# Editing a minibinder against a bacterial ATP-binding cassette domain

The starting design is a 71-residue minibinder that lays its third helix across its target, a bacterial ATP-binding cassette domain-containing protein. Nothing here is measured in a lab: the structures and the effects of edits are all computed.

Target sequence: MSAVLEARGLTRRIGERILFQGLGLTLRAGTSCCVQGASGTGKTQLLRLLAGLDPADEGTITLHGRPPEAWGMPTWRARVAYVPQGAPIVSATPAAWRARLETLRTHPPDGPDPCEVAARLSLPQAAWEQPWASLSGGERQRLHLALALSTAPEVLLLDEPTAALDPALVGAVEALLAGRTALWVTHDPAQIERLGADVISMGSR

Starting binder: MNSEFLETLLKIAEDLLDDSNSSSVPFSTEAVRDIIKYLEEVDDDDDDSEDFFLKWLVLRILDDLLDQLRR

Modelled complex:
Amino acid sequence: MSAVLEARGLTRRIGERILFQGLGLTLRAGTSCCVQGASGTGKTQLLRLLAGLDPADEGTITLHGRPPEAWGMPTWRARVAYVPQGAPIVSATPAAWRARLETLRTHPPDGPDPCEVAARLSLPQAAWEQPWASLSGGERQRLHLALALSTAPEVLLLDEPTAALDPALVGAVEALLAGRTALWVTHDPAQIERLGADVISMGSR
Amino acid sequence: MNSEFLETLLKIAEDLLDDSNSSSVPFSTEAVRDIIKYLEEVDDDDDDSEDFFLKWLVLRILDDLLDQLRR
Repeated sequence: MSAVLEARGLTRRIGERILFQGLGLTLRAGTSCCVQGASGTGKTQLLRLLAGLDPADEGTITLHGRPPEAWGMPTWRARVAYVPQGAPIVSATPAAWRARLETLRTHPPDGPDPCEVAARLSLPQAAWEQPWASLSGGERQRLHLALALSTAPEVLLLDEPTAALDPALVGAVEALLAGRTALWVTHDPAQIERLGADVISMGSR
Repeated sequence: MNSEFLETLLKIAEDLLDDSNSSSVPFSTEAVRDIIKYLEEVDDDDDDSEDFFLKWLVLRILDDLLDQLRR
């Protein structure tokens, strides 16, 4: 299996604090990899950095051997999708965000239908029309995932994507994502085993 | 970064994208690049992870707007 996303020597500082230093990872096509460590050790910051949402202080990242500069950040952000754990406190609806994404030039005409993805995750169609702020955590997680998948990303960066879901829905998400290229932040050891994922430890020595 | 700030940026970005077809739009590619650079470079200590999907969406819209303005 060929490497899709690679990071070498990554360092992230926030103010005078070093969150991680010298971090490397390799994510291969069609595989899952898991990142472990407590909140505040840089797991979320790693995902945001890889998604092109936050800066790196040192190190390199590549997608298919090419850095963000060679792709252009618009292409990078279209191919590497970040799926957060939480939900925004906003009046907008998931349907409004879906409609906006579908107007973008980088949006694929043949990506997964987000309504079909959400239906596979037992989400009623009415949830698309509720404000994000009024949805449960589990509804928001499923809608975020459906929206991210609709953009047909090559790499998924998943920040505790099943933390608010009951066990049956956890299994449904894992089945939906089987064979995709994904980096998971999860604290559940049983989930890591089910994914067959390599583990990256936050905290370089 | 909080969701109210990002929601305001989303609204601005959407309005700009929708208005990009107007011959009277006073915006420059430089202004859009400055907003993108700000969002990419802001230091977030222990941010609420809930806002980063919204940040991603705003950046996706601004990326598209920048491309349209160059044409």

On that helix, Phe52 lies against target Arg48 and Tyr82, while Phe53, Leu54, Trp56 and Leu57 cover a hydrophobic patch around target Trp97 and Leu101. Acidic binder residues pair with target Arg12, Arg77, Arg100 and Arg105. Each step edits the parent, meaning the best binder so far.

1. Which direction does predicted binding move with Glu14→Val + Phe52→Asp + Gln68→Leu? Nowhere; it stays about flat. Asp52 gains a salt bridge to target Arg48 and a hydrogen bond to target Tyr82, and Leu68 rests on target Arg105. However, binder positions 14 and 18 both lose their salt bridges to target Arg100, so gains and losses may cancel. The parent stays.

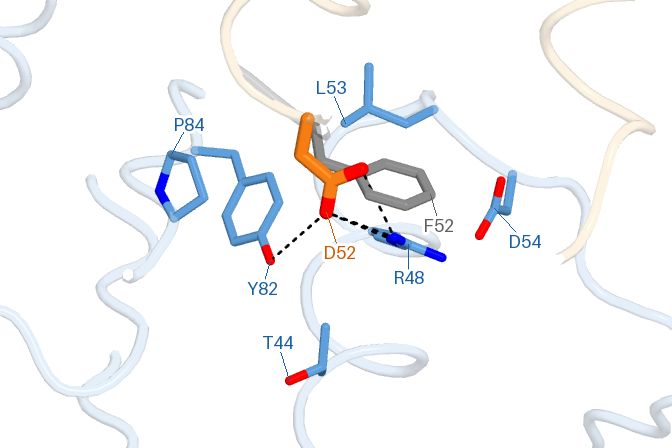
Phe52→Asp near target Arg48 and Tyr82, with the old side chain gray, the new one orange and target residues blue. Only one of the repeated predictions is pictured each time, with dashes for its possible hydrogen bonds; the text goes by what most predictions agree on, which may be fewer bonds.

2. Would Asp18→Thr + Phe52→Leu + Phe53→Tyr likely compromise the binder's hold? Yes, the predicted hold weakens, and the edits are dropped. Thr18 gives up the salt bridge to target Arg100, the smaller Leu52 no longer reaches target Leu53 or Asp54, and Tyr53 loses target Leu147. Any of these could contribute.

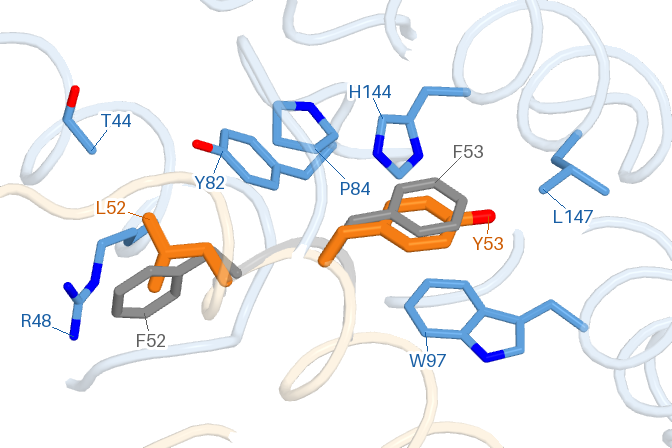
Phe52→Leu + Phe53→Tyr among target Arg48, Tyr82, Trp97 and His144.

3. True or false: Asn21→Arg would cost the binder some binding. False; predicted binding is retained, and the parent is unchanged. Asn21 has no stable partner, whereas Arg21 hydrogen-bonds to the backbone of target Thr103. It also brings positive charge near target Arg100, which may offset that bond.

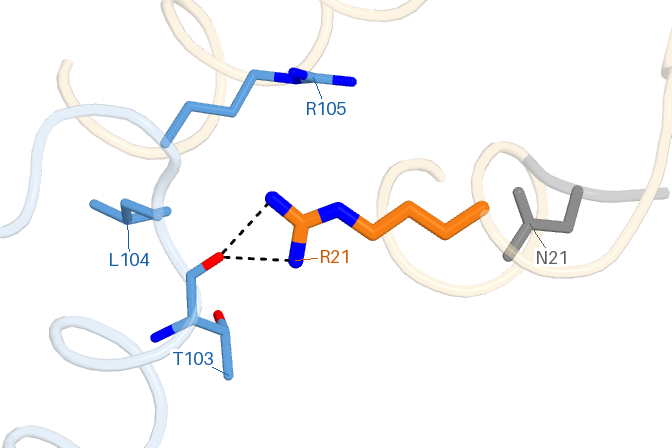
Asn21→Arg beside target Thr103, Leu104 and Arg105.

4. Which way does computed binding go with Asp18→Glu + Asp48→Phe + Glu50→Asn + Asp63→Glu? It stays roughly level, so the parent remains. Glu63 preserves the salt bridge to target Arg77. Glu18 loses target Arg100, Phe48 finds no lasting contact, and Asn50 loosens from target Gly86 and Ala87, suggesting that these contacts are not decisive here.

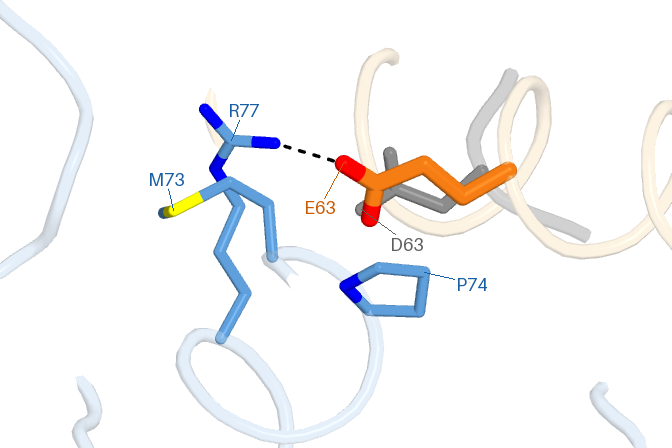
Asp63→Glu with target Met73, Pro74 and Arg77.

5. Is Arg60→Trp likely to compromise the hold on the target? Yes, it is predicted to, and the edit is discarded. Arg60 lies against target Arg77, Ala78 and Leu104 and hydrogen-bonds to target Thr106. A rigid indole may fit poorly where that flexible, polar-tipped chain runs, but the variant cannot be placed reliably, so its contacts are unknown.

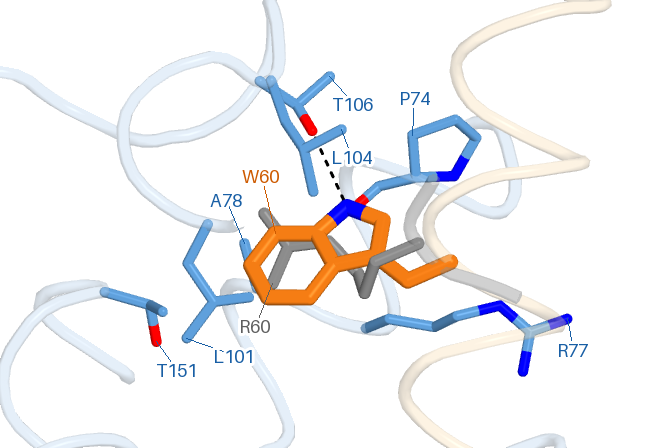
Arg60→Trp amid target Arg77, Ala78, Leu104 and Thr106.

6. True or false: Asp44→Tyr + Phe53→Trp + Leu54→Phe + Leu59→Asn would cost binding. True; the predicted loss is large, and the parent stands. In the parent, Phe53 and Leu54 meet target Trp97, Leu59 meets target Leu53 and Arg77, and Asp44 only grazes the surface. The variant's placement is uncertain, but crowding around target Trp97 and the loss of a hydrophobic side chain at binder position 59 are plausible causes.

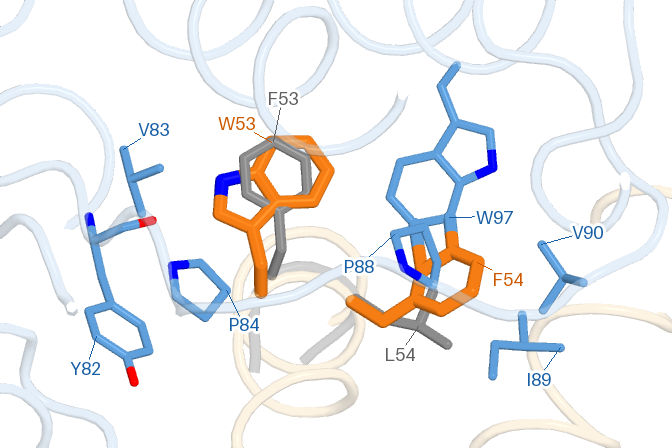
Phe53→Trp + Leu54→Phe near target Pro84, Pro88 and Trp97.

7. Where does predicted binding move with Leu39→Ala + Ser49→Phe + Phe53→Val + Trp56→Phe? Sharply downward, so none is kept. No dependable bound arrangement emerges. The edits shrink both Phe53, which meets target Trp97, and Trp56, which meets target Leu101, perhaps leaving the patch underfilled. Binder Leu39 and Ser49 make only glancing contact, though their replacements could also matter.

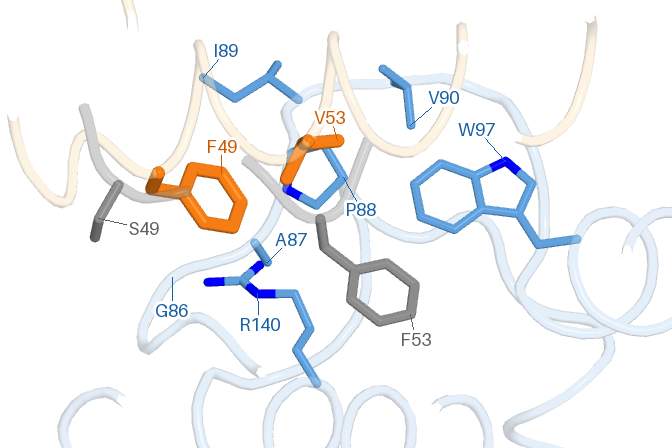
Ser49→Phe + Phe53→Val, laid onto the parent's pose, near target Gly86, Pro88 and Trp97.

8. Would Phe52→Asp alone likely compromise the hold? Unlikely; the modelled hold tightens, and this becomes the parent. Aspartate gives up the ring's contacts with target Leu53 and Asp54 but forms a salt bridge with target Arg48 and a hydrogen bond with target Tyr82. This polar site appears to prefer a charged partner, which supports the idea that the accompanying edits mask a gain in step 1.

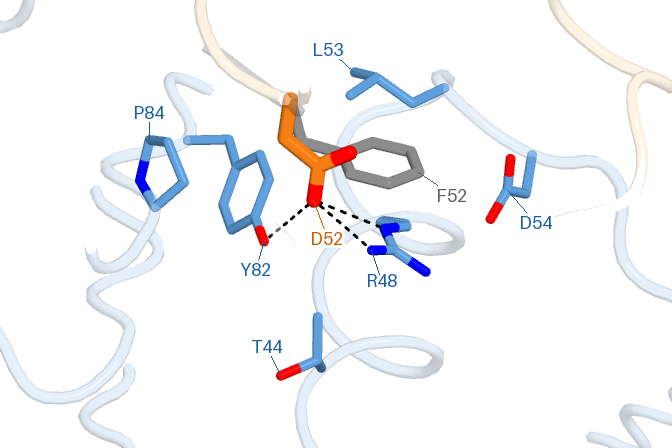
Phe52→Asp beside target Arg48, Tyr82 and Pro84.

9. True or false: Asp44→Gln + Phe53→Leu + Arg71→Glu would sacrifice some binding. False; computed binding is about the same, and the parent stays. Gln44 trades a salt bridge to target Arg12 for a backbone hydrogen bond to target Gln45. Leu53 still meets target Trp97 and His144. Glu71 removes a like charge from beside target Arg105 but makes no lasting contact.

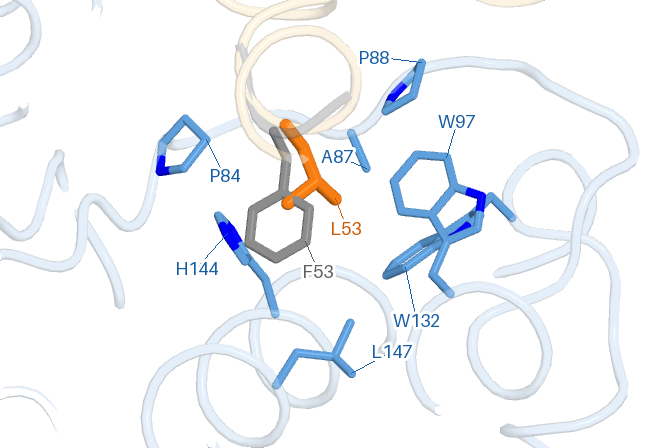
Phe53→Leu among target Pro88, Trp97, Trp132 and His144.

10. Which direction does predicted binding take with Ser3→Thr + Asp44→Lys + Glu50→Ser? Upward, and all three carry forward. Lys44 lies along target Arg12, Asp54 and Pro55, with a backbone hydrogen bond to that arginine, while binder Asp45 takes over the salt bridge from position 44. Thr3 and Ser50, like their predecessors, only brush the target. A better-seated loop is a plausible explanation, though no edit is isolated.

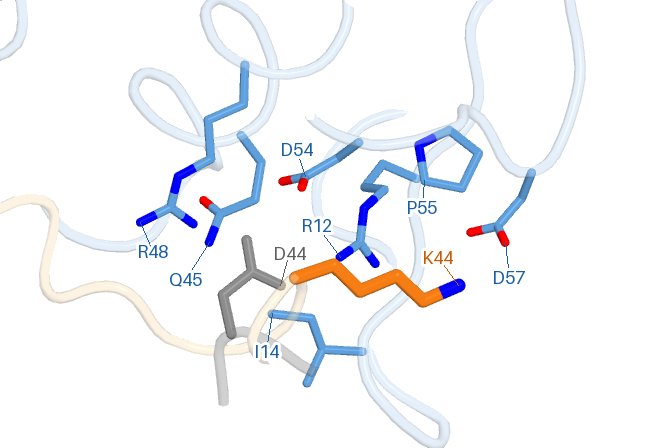
Asp44→Lys with target Arg12, Asp54 and Pro55.

11. Would Lys44→Pro + Asp47→Asn + Asp63→Ile likely weaken the hold? Yes, severely in the prediction, so the parent remains. Proline may distort the loop beside target Arg12, and isoleucine cannot replace the salt bridge from Asp63 to target Arg77. Binder Asp47 has little contact to lose. These reasons are tentative because the variant has no trustworthy placement.

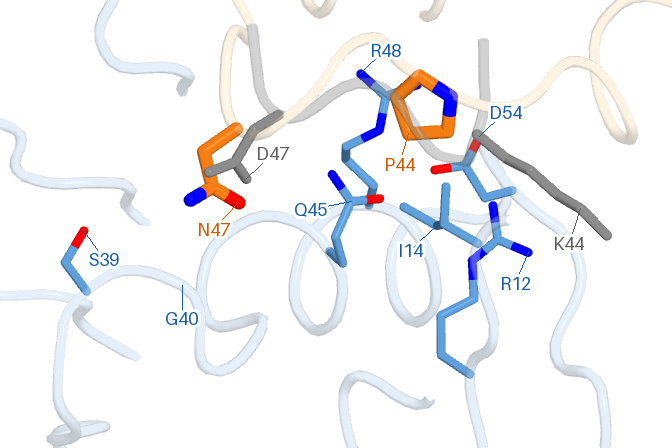
Lys44→Pro + Asp47→Asn near target Arg12, Gln45 and Arg48.

12. True or false: Asp19→Arg + Leu57→Val + Asp67→Leu + Arg71→Glu would cost binding. False; predicted binding rises, giving a new parent. Leu67 exchanges a salt bridge for packing against target Arg105, and Glu71 turns repulsion from that arginine into a salt bridge. Glu71 makes no such bridge in step 9, so the two edits may cooperate. Val57 keeps target Trp97 but loses target Leu101, and binder position 19 stays off the interface.

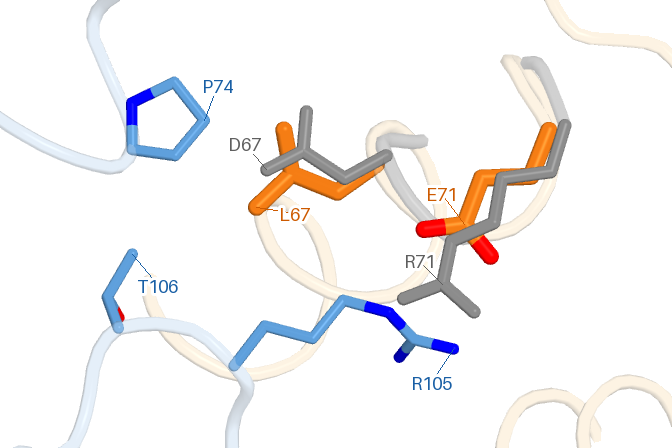
Asp67→Leu + Arg71→Glu beside target Pro74 and Arg105.

13. Which way does modelled binding move with Asp18→Asn + Asp52→Glu + Asp63→Glu + Leu67→Met? Steeply downward, and the edits are dropped. The longer Glu52 loses the polar bonds to target Arg48 and Tyr82 and approaches the like charge of target Asp54. Asn18 loses target Arg100, and binder Lys44 also sheds its contacts. Glu63 and Met67 keep their partners, and step 4 tolerates edits at 18 and 63, making Glu52 the leading, unproven suspect.

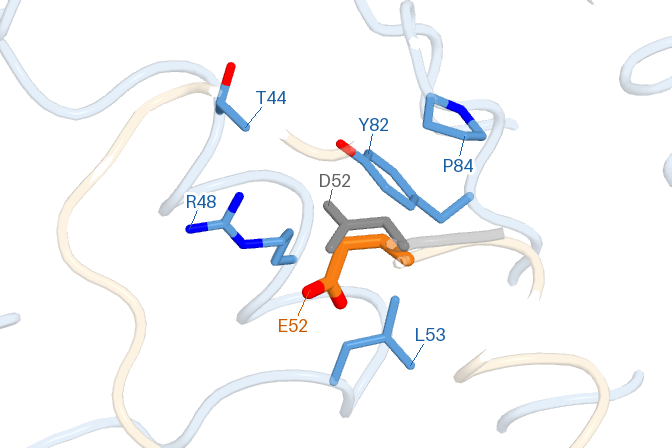
Asp52→Glu near target Arg48, Tyr82 and Pro84.

14. Would Arg33→Glu + Asp46→Ser + Phe53→Leu + Gln68→Ile likely compromise the hold? Unlikely; it is predicted to tighten, and this becomes the parent. Ser46 keeps a backbone hydrogen bond to target Arg48 and adds one to target Gln45, which binder Asp47 now also engages. Leu53 retains target Trp97, Trp132 and His144 but loses target Pro84 and Leu147. Ile68 rests on target Arg105 without the former hydrogen bond, and position 33 remains unengaged. The added loop bonds may account for the gain.

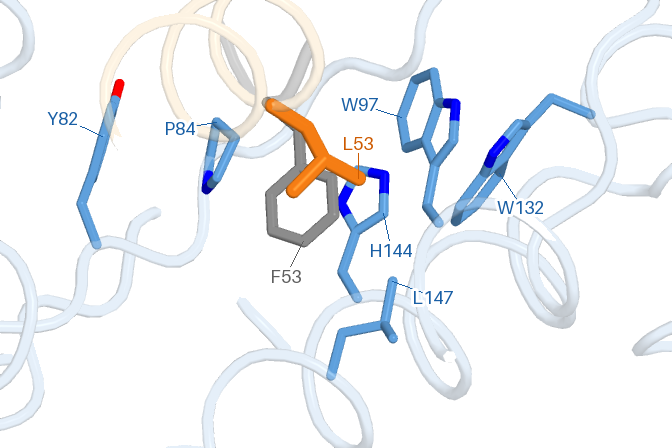
Phe53→Leu amid target Trp97, Trp132 and His144.

15. True or false: Lys44→Arg + Asp45→Phe + Ser46→Tyr + Ser50→Ile would cost binding. True; predicted binding falls, and the parent stands. Arg44 gains a salt bridge to target Asp57, and Ile50 meets target Arg48. But Phe45 forfeits the bridge to target Arg12, and Tyr46 loses the backbone bonds to target Gln45 and Arg48, losses that probably outweigh the gains.

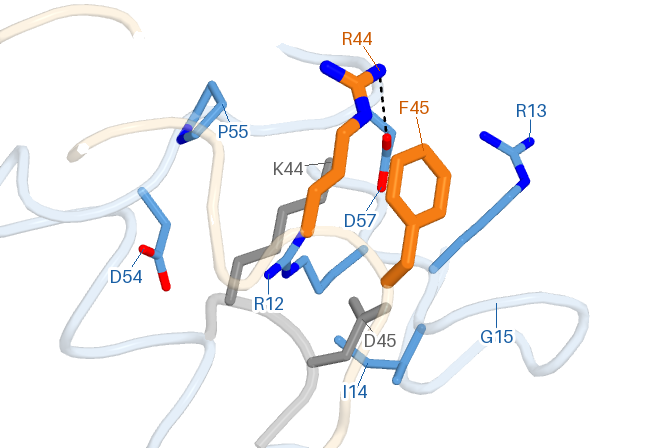
Lys44→Arg + Asp45→Phe near target Arg12, Ile14 and Asp57.

The best design comes from step 14 and combines the edits of steps 8, 10, 12 and 14. It is predicted to bind far better than the start, with a confidently modelled interface.

Final binder: MNTEFLETLLKIAEDLLDRSNSSSVPFSTEAVEDIIKYLEEVDKDSDDSSDDLLKWVVLRILDDLLLILRE

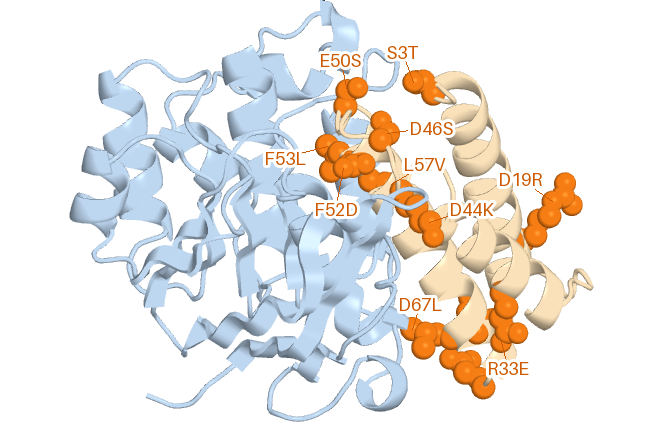
The final complex, with the target pale blue, the binder pale orange and side chains that differ from the start as orange spheres.

Against this target, the predictions favor a hydrophobic helix face bordered by acids. Binder positions 53, 54, 56 and 57 need nonpolar side chains for the patch around target Trp97 and Leu101, with leucine or phenylalanine serving at 53. Position 52 does best with a short aspartate facing target Arg48 and Tyr82, and position 60 prefers arginine to tryptophan. Binder acids at 14 and 18 meet target Arg100, those at 40 and 63 meet target Arg77, and those at 64 and 71 meet target Arg105, alongside aliphatic residues at 67 and 68. The binder's loop fares best with polar residues, including Lys44, Asp45 and Ser46.

The predictions disfavor glutamate at 52, proline at 44, aromatics at 45 and 46, loss of the acid at 63, and marked swelling or shrinking of the hydrophobic face, although each of these cautions rests on edits made in combination.